User: How does this 94-residue minibinder sit on its target, a YdhG-like domain-containing protein from Portibacter?

Target: MAMKKYNSVEDYFADQTGIHLEILNKIKDLILEEAPRAKSAISYGMPSYTLGKVIAGMYSYKNHVSFYPFEGTLVEKYQDQLEGYKCLKGTIQLDIKKEFPEEIIRQIVKDKLKMINA

Starting design: SALRKAMKHQLKDTKKDVKKAKRLFKEAKKSSSGSSKQKKLLKKSATLLKNAAILVQIARPMAKNNGDQDLLKFIKPLKKKVKAARKEVKAYMQ

Folding the sequences together gives this model.
Amino acid sequence: MAMKKYNSVEDYFADQTGIHLEILNKIKDLILEEAPRAKSAISYGMPSYTLGKVIAGMYSYKNHVSFYPFEGTLVEKYQDQLEGYKCLKGTIQLDIKKEFPEEIIRQIVKDKLKMINA
Amino acid sequence: SALRKAMKHQLKDTKKDVKKAKRLFKEAKKSSSGSSKQKKLLKKSATLLKNAAILVQIARPMAKNNGDQDLLKFIKPLKKKVKAARKEVKAYMQ
């Protein structure tokens, strides 16, 4: 499936609706709460948030929203608390039918920021 | 870019997982047929390969979106290796 090209994160979000948009906004809000100076851009077709290094990317699919901290050790650390979600290296697939795991995603963001700042 | 570096690192780790899956499969073939050990090794090998296939499937359109020919050159042989290994393990488990 070819990825649609977007000029900005705002344009990407404007194209999203319903539960997908809600999940994307929750991820965005968590990142910006923890890293208010994070910069956003479309990179490799997806919204990405950086502070010199990548904090996370995200992408909306038909049945889930992917959260990409791009750090296998972080996903592995929390995967037992993410039962019911598909976890891969550096990837969590947030099923749109399941409750958003806010505290775990926040902890992953916090841990990623510690790695960036170390 | 920072994202390119993160994606390349993840793809290199995926390649290592494919190597591990192949070692586990070889070990499973040497184990007693139908044993608990063999079943565990086959399941772990198959899971690593399934996850590798998904990660390659995610990365390829992203590399295409950016016109990143170097990433595509890395992804193409990895995709072939994962597909071949998955077919072999699946056939053995049937």

Reply: Its first two helices form most of the interface. Binder Leu3 lies against target Ser43, Tyr44, Met46, Val54 and Phe70, while binder Met7, Met62, Asn65, Asn66 and Asp68 gather around target Tyr44. Binder Asn51, Ile54 and Leu55 cover target Leu88. All structures and outcomes here are model predictions, plausible but untested.

User: What happens with p.Ala2Pro, p.Asn51Asp and p.Met62Ala in the binder?

Reply: This mutant underperforms badly in silico. The original side chains touch target Lys53, Lys86 and the Tyr44 region, respectively. With no reliable placement for the mutant, the contacts cannot explain the drop.

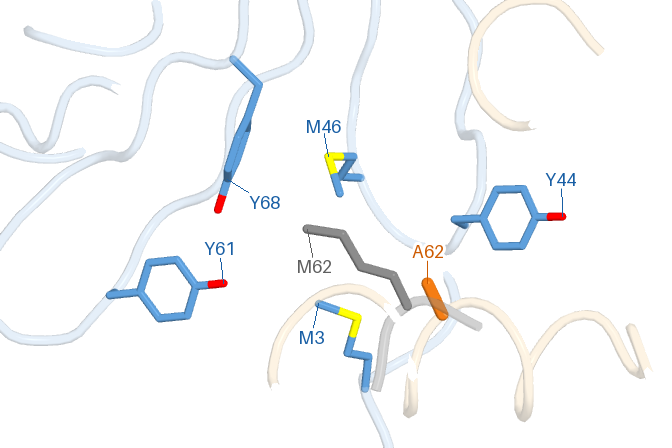
The p.Met62Ala change near target Met3, Tyr44, Met46 and Tyr68, with the old side chain gray, the new one orange and target residues blue. The close-ups each come from a single predicted structure, whose polar contacts are dashed; the text follows the consensus of the predictions, so the two can differ.

User: And p.Arg4Met, p.Asn65His and p.Leu71Phe?

Reply: They are expected to reduce affinity sharply, and the binding mode becomes uncertain. All three positions border target Tyr44. Binder Asn65 hydrogen-bonds to the backbone of target Met3 and Gly45, which a histidine ring may be unable to match.

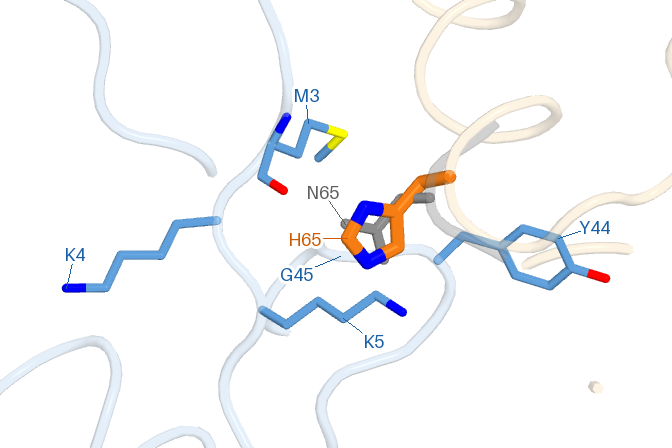
The p.Asn65His change beside target Met3, Lys5, Tyr44 and Gly45.

User: What about p.Gln10Leu, p.Asp68Phe and p.Leu71Phe?

Reply: The mutant falls far behind the start in silico, without a dependable pose. Binder Gln10 and Leu71 only graze the target, but binder Asp68 hydrogen-bonds to target Tyr44. A phenylalanine side chain cannot make that bond, which may contribute.

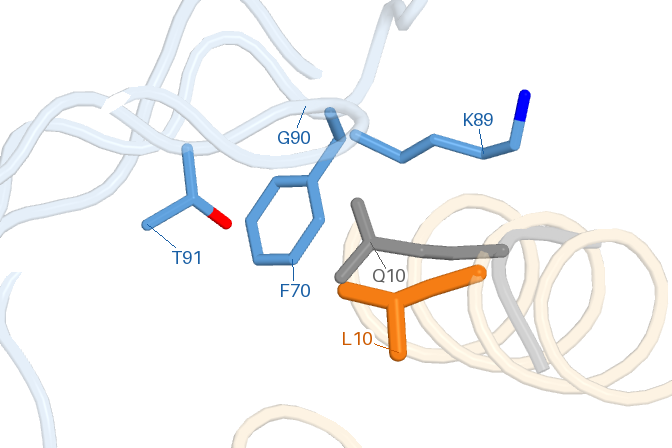
The p.Gln10Leu change, overlaid on the earlier pose, near target Phe70, Lys89 and Thr91.

User: How do p.Ala6Leu and p.Ala63Val fare?

Reply: A large reduction in affinity is expected, and no convincing complex emerges. Binder Ala6 rests on target Phe70 and binder Ala63 skims target Tyr44, so larger side chains may crowd the fit.

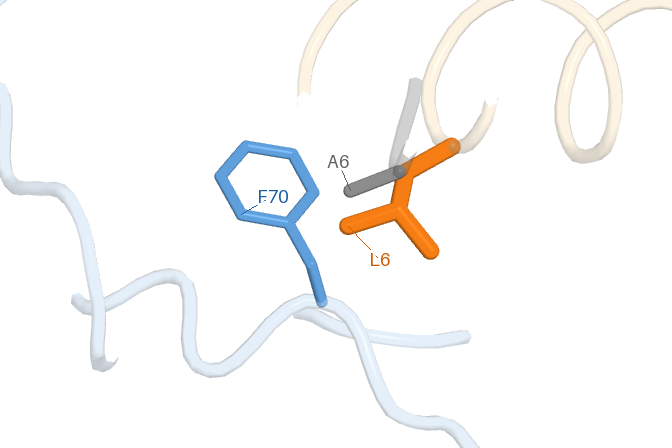
The p.Ala6Leu change next to target Phe70.

User: And p.Met7Glu, p.Pro61Ala and p.Ala63Ile?

Reply: They underperform heavily in silico, leaving the pose unresolved. Binder Pro61 originally contacts target Met3, and binder Met7 lies against target Tyr44 and Phe70. Burying a charge by those rings could be costly, as could added bulk at binder position 63.

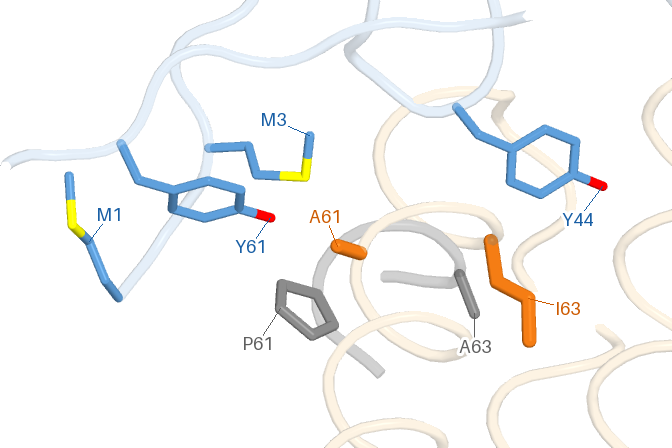
The p.Pro61Ala and p.Ala63Ile changes, overlaid on the earlier pose, near target Met3 and Tyr44.

User: What do p.Asn51Asp, p.Pro61Asp and p.Asn66Lys do?

Reply: They are expected to enhance affinity, and all three carry forward into the best design so far. Binder Asp51 turns a hydrogen bond with target Lys86 into a salt bridge, and binder Asp61 bonds to the backbone of target Met1. Binder Lys66 still touches target Tyr44 but loses the bond to its backbone. Charge pairing plausibly helps, though no change is isolated.

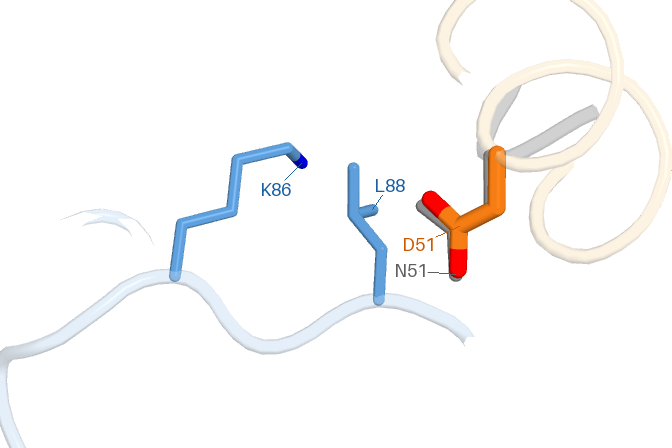
The p.Asn51Asp change beside target Lys86 and Leu88.

User: Building on that, what about p.His9Lys, p.Gln10Glu and p.Leu55Ile?

Reply: This mutant underperforms the best design so far in silico. Binder Lys9 gains a salt bridge to target Glu71, binder Glu10 bonds to the backbone of target Gly90, and binder Ile55 stays on target Leu88 and Lys89. However, binder Ala6, Met7 and Met62 lose contact with target Val54, Phe70 and Tyr68, respectively, which may outweigh the new bonds.

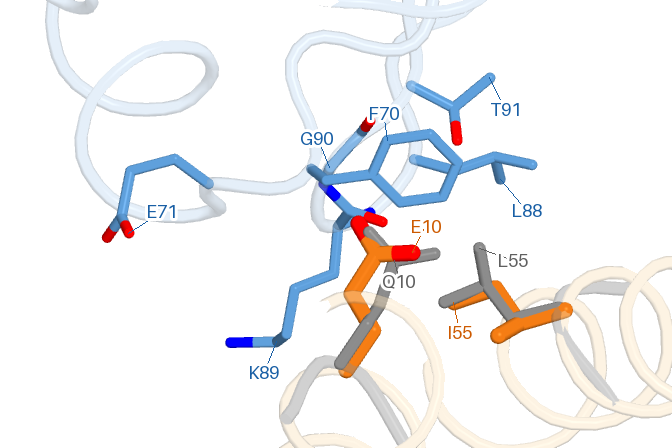
The p.Gln10Glu and p.Leu55Ile changes near target Phe70, Leu88, Lys89 and Gly90.

User: And p.Ala2Pro, p.Met7Phe and p.Met62Ala?

Reply: The mutant outperforms in silico and becomes the best design so far. Binder Phe7 keeps methionine's partners, target Tyr44 and Phe70, now ring against ring. Binder Ala62 retains only target Tyr44, binder Pro2 makes just glancing contact, and binder Gln10 gains a hydrogen bond to target Thr91. Pro2 and Ala62 also appear in the first mutant, so their effect seems to depend on the surrounding sequence.

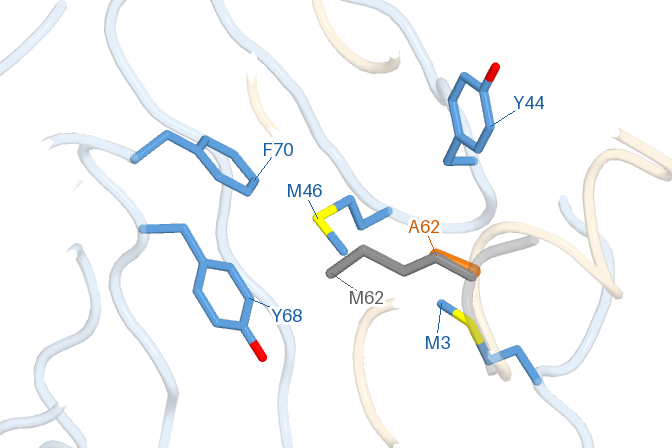
The p.Met62Ala change near target Met3, Tyr44, Met46 and Tyr68.

User: What comes of p.Leu3Trp, p.Asn65Ile and p.Lys66Gln?

Reply: They are expected to reduce affinity greatly. Binder Trp3 keeps leucine's contacts and adds a hydrogen bond to target Ser48, while binder Gln66 bonds to the backbone of target Tyr44. But binder Ile65 loses asparagine's bonds to target Met3, Lys5 and Gly45. That loss, or strain from the bulky tryptophan, could be responsible.

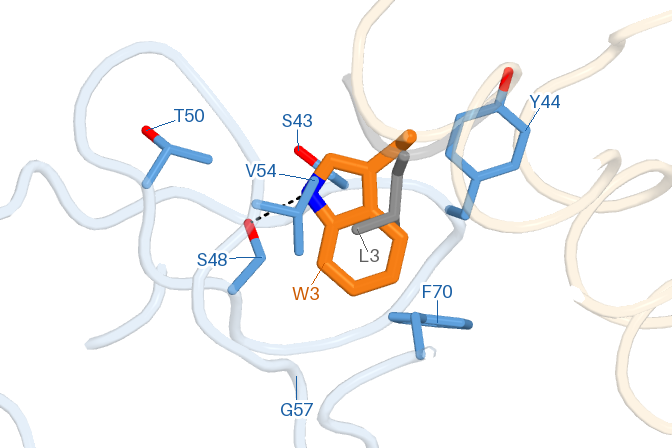
The p.Leu3Trp change among target Ser43, Tyr44, Ser48, Val54 and Phe70.

User: How about p.Leu55Ile and p.Ile58Glu?

Reply: This pair is expected to enhance affinity, and both join the best design so far. Binder Ile55 preserves the contacts with target Leu88 and Lys89. Binder Glu58 hydrogen-bonds to target Tyr68, which isoleucine merely touches, and reaches target Tyr61. Carboxylates pair well with tyrosine hydroxyls, a possible source of the gain.

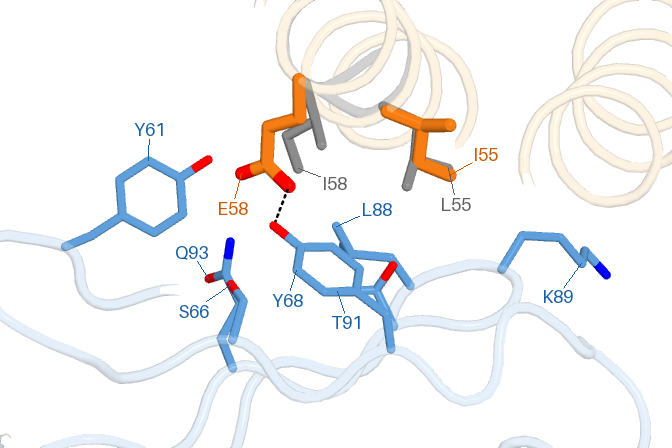
The p.Leu55Ile and p.Ile58Glu changes near target Tyr61, Tyr68, Leu88 and Lys89.

User: And p.Ala6Ile, p.Ile54Thr and p.Asn65Arg?

Reply: They underperform by a wide margin in silico. Binder Ile6 stays on target Val54 and Phe70, and binder Thr54 adds a bond to target Lys86. Binder Arg65 bonds to the backbone of target Tyr44 but gives up asparagine's network, while binder His9 loses target Glu71. Longer side chains may disturb both helices' seating.

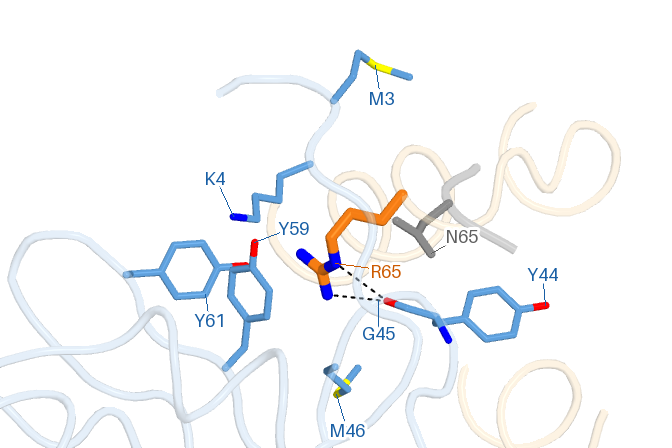
The p.Asn65Arg change near target Met3, Tyr44, Gly45 and Tyr59.

User: What about p.Asp51Ser, p.Ile55Phe and p.Ala62Arg?

Reply: Affinity is expected to drop steeply. Binder Arg62 adds hydrogen bonds to target Tyr44, Gly45 and Tyr61. However, binder Ser51 trades the salt bridge with target Lys86 for a backbone bond to target Lys89, and both it and binder Phe55 leave target Leu88. Uncovering that hydrophobic patch probably costs more than arginine adds.

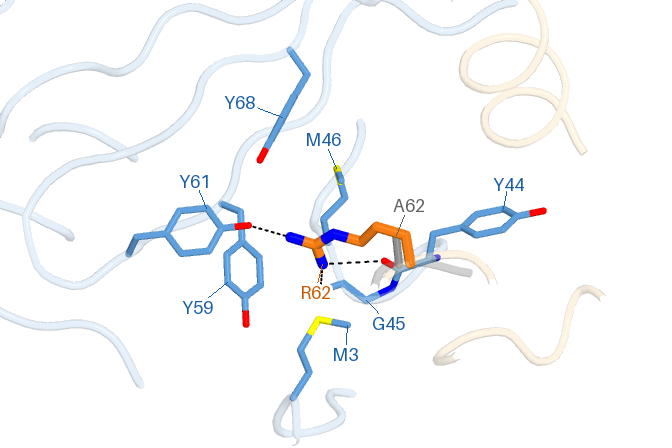
The p.Ala62Arg change among target Met3, Tyr44, Gly45, Met46 and Tyr61.

User: And p.Ser1Trp, p.Leu3Thr and p.Ala62Met?

Reply: The mutant underperforms in silico. Binder Trp1 finds no lasting partner, and binder Met62 regains broad contact around target Met46 and Tyr68. Binder Thr3 bonds to target Ser43 but no longer reaches target Met46, Val54 or Phe70, suggesting an underfilled pocket.

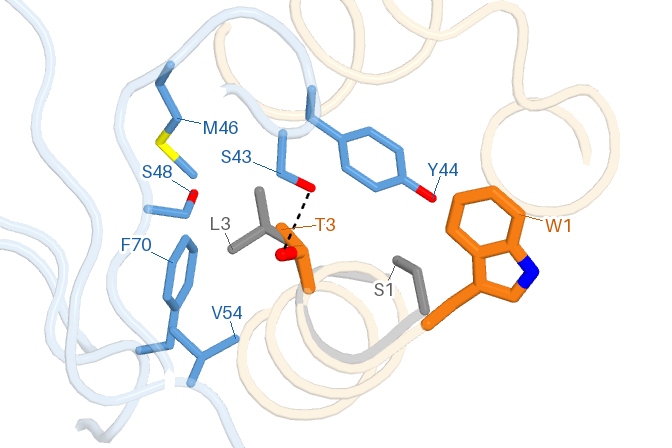
The p.Leu3Thr and p.Ser1Trp changes near target Ser43, Tyr44, Val54 and Phe70.

User: What do p.Gln10Leu and p.Ile54Gly do?

Reply: They are expected to reduce affinity substantially. Binder Leu10 still touches target Phe70 but loses glutamine's bonds to target Thr91 and the Lys89 backbone. Binder Gly54 all but leaves target Leu88, and glycine tends to destabilize helices. Either change could account for the drop.

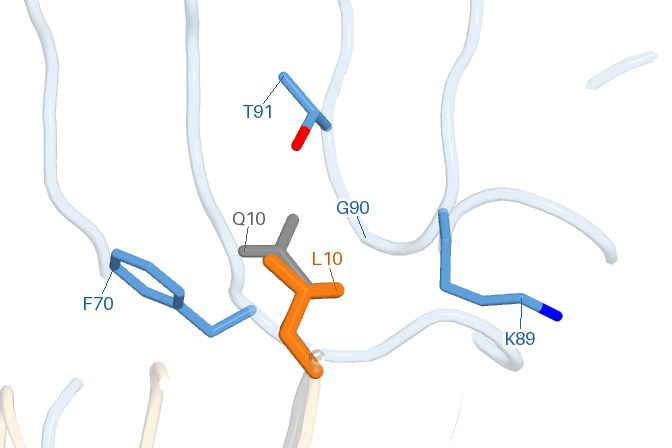
The p.Gln10Leu change beside target Phe70, Lys89, Gly90 and Thr91.

User: How do p.Leu3Glu, p.Thr14Ser and p.Leu71Asn fare?

Reply: In silico, they underperform severely. Binder Glu3 bonds to target Ser43 and Ser48 but puts a charge beside target Val54 and Phe70, probably at a high cost in lost hydration. Binder Ser14 loses a faint contact with target Lys89, and binder Asn71 swaps packing on target Tyr44 for a hydrogen bond.

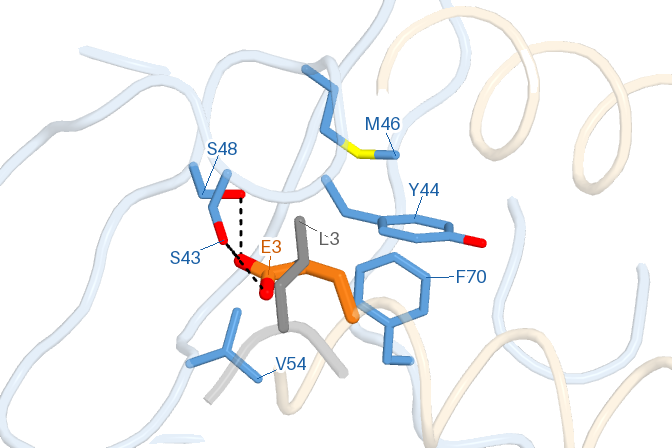
The p.Leu3Glu change among target Ser43, Ser48, Val54 and Phe70.

User: And p.Ala6Phe with p.Thr14Trp?

Reply: A major reduction in affinity is expected, with no trustworthy pose. Binder Ala6 sits against target Val54 and Phe70, and binder Thr14 brushes target Lys89. Every mutant that enlarges position 6 fares much worse, suggesting little room, though each carries other changes.

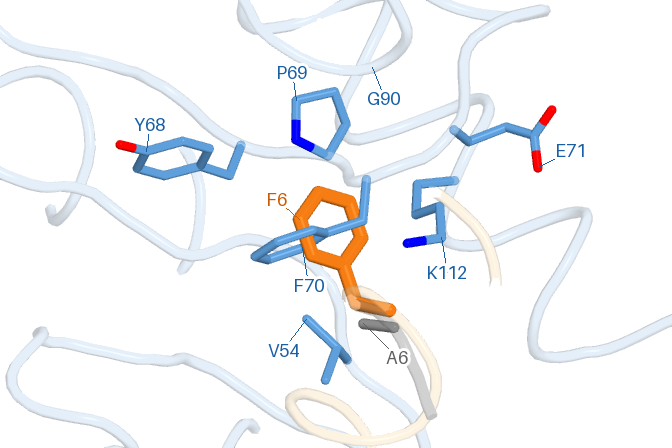
The p.Ala6Phe change, overlaid on the earlier pose, near target Val54 and Phe70.

User: What about p.Asp13Arg, p.Ile55Met and p.Ala62Val?

Reply: This mutant underperforms markedly in silico and cannot be placed reliably. Binder Asp13 lies between target Glu71 and Lys89, so arginine might exchange one repulsion for another. The other changes alter side chains facing target Leu88 and Tyr44, and the cause remains unclear.

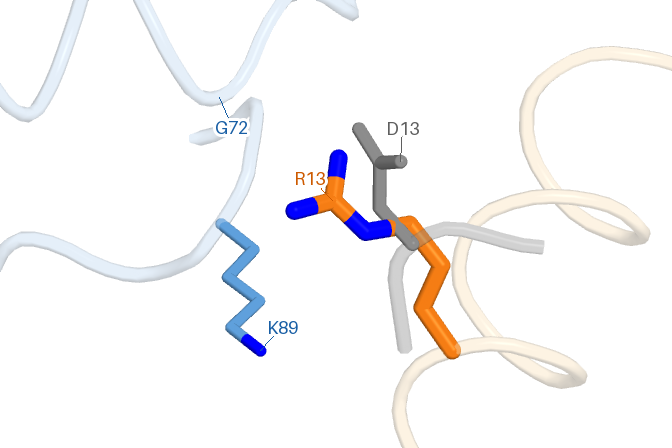
The p.Asp13Arg change near target Gly72 and Lys89.

User: Which design is best overall, and what does this target want?

Reply: The best carries p.Ala2Pro, p.Met7Phe, p.Asn51Asp, p.Leu55Ile, p.Ile58Glu, p.Pro61Asp, p.Met62Ala and p.Asn66Lys. It far outperforms the start in silico, with a confidently predicted interface.

Final design: SPLRKAFKHQLKDTKKDVKKAKRLFKEAKKSSSGSSKQKKLLKKSATLLKDAAIIVQEARDAAKNKGDQDLLKFIKPLKKKVKAARKEVKAYMQ

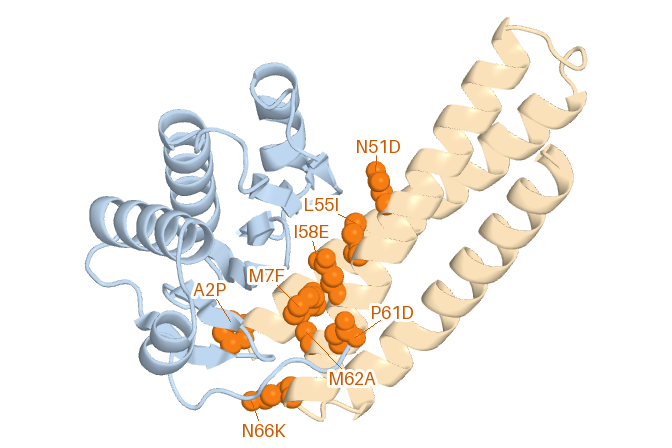
The final complex, with the target pale blue, the binder pale orange and side chains that differ from the start as orange spheres.

The predictions favor a closely fitted hydrophobic core against target Tyr44, Val54 and Phe70, formed by binder Leu3, a small Ala6 and an aromatic Phe7, with Ala62 nearby. They also favor aliphatic side chains at binder positions 54 and 55 over target Leu88.

Around these patches, they favor matched polar partners: binder Asp51 for target Lys86, binder Glu58 for target Tyr68, binder Gln10 for target Thr91, binder Asp68 for target Tyr44, and binder Asn65 for the backbone of target Met3 and Gly45.

Since the changes come in groups, individual preferences remain inferences. The predictions disfavor charge at binder positions 3 and 7, bulk at 6 and 63, replacing Asn65, and gaining hydrogen bonds at the expense of hydrophobic packing.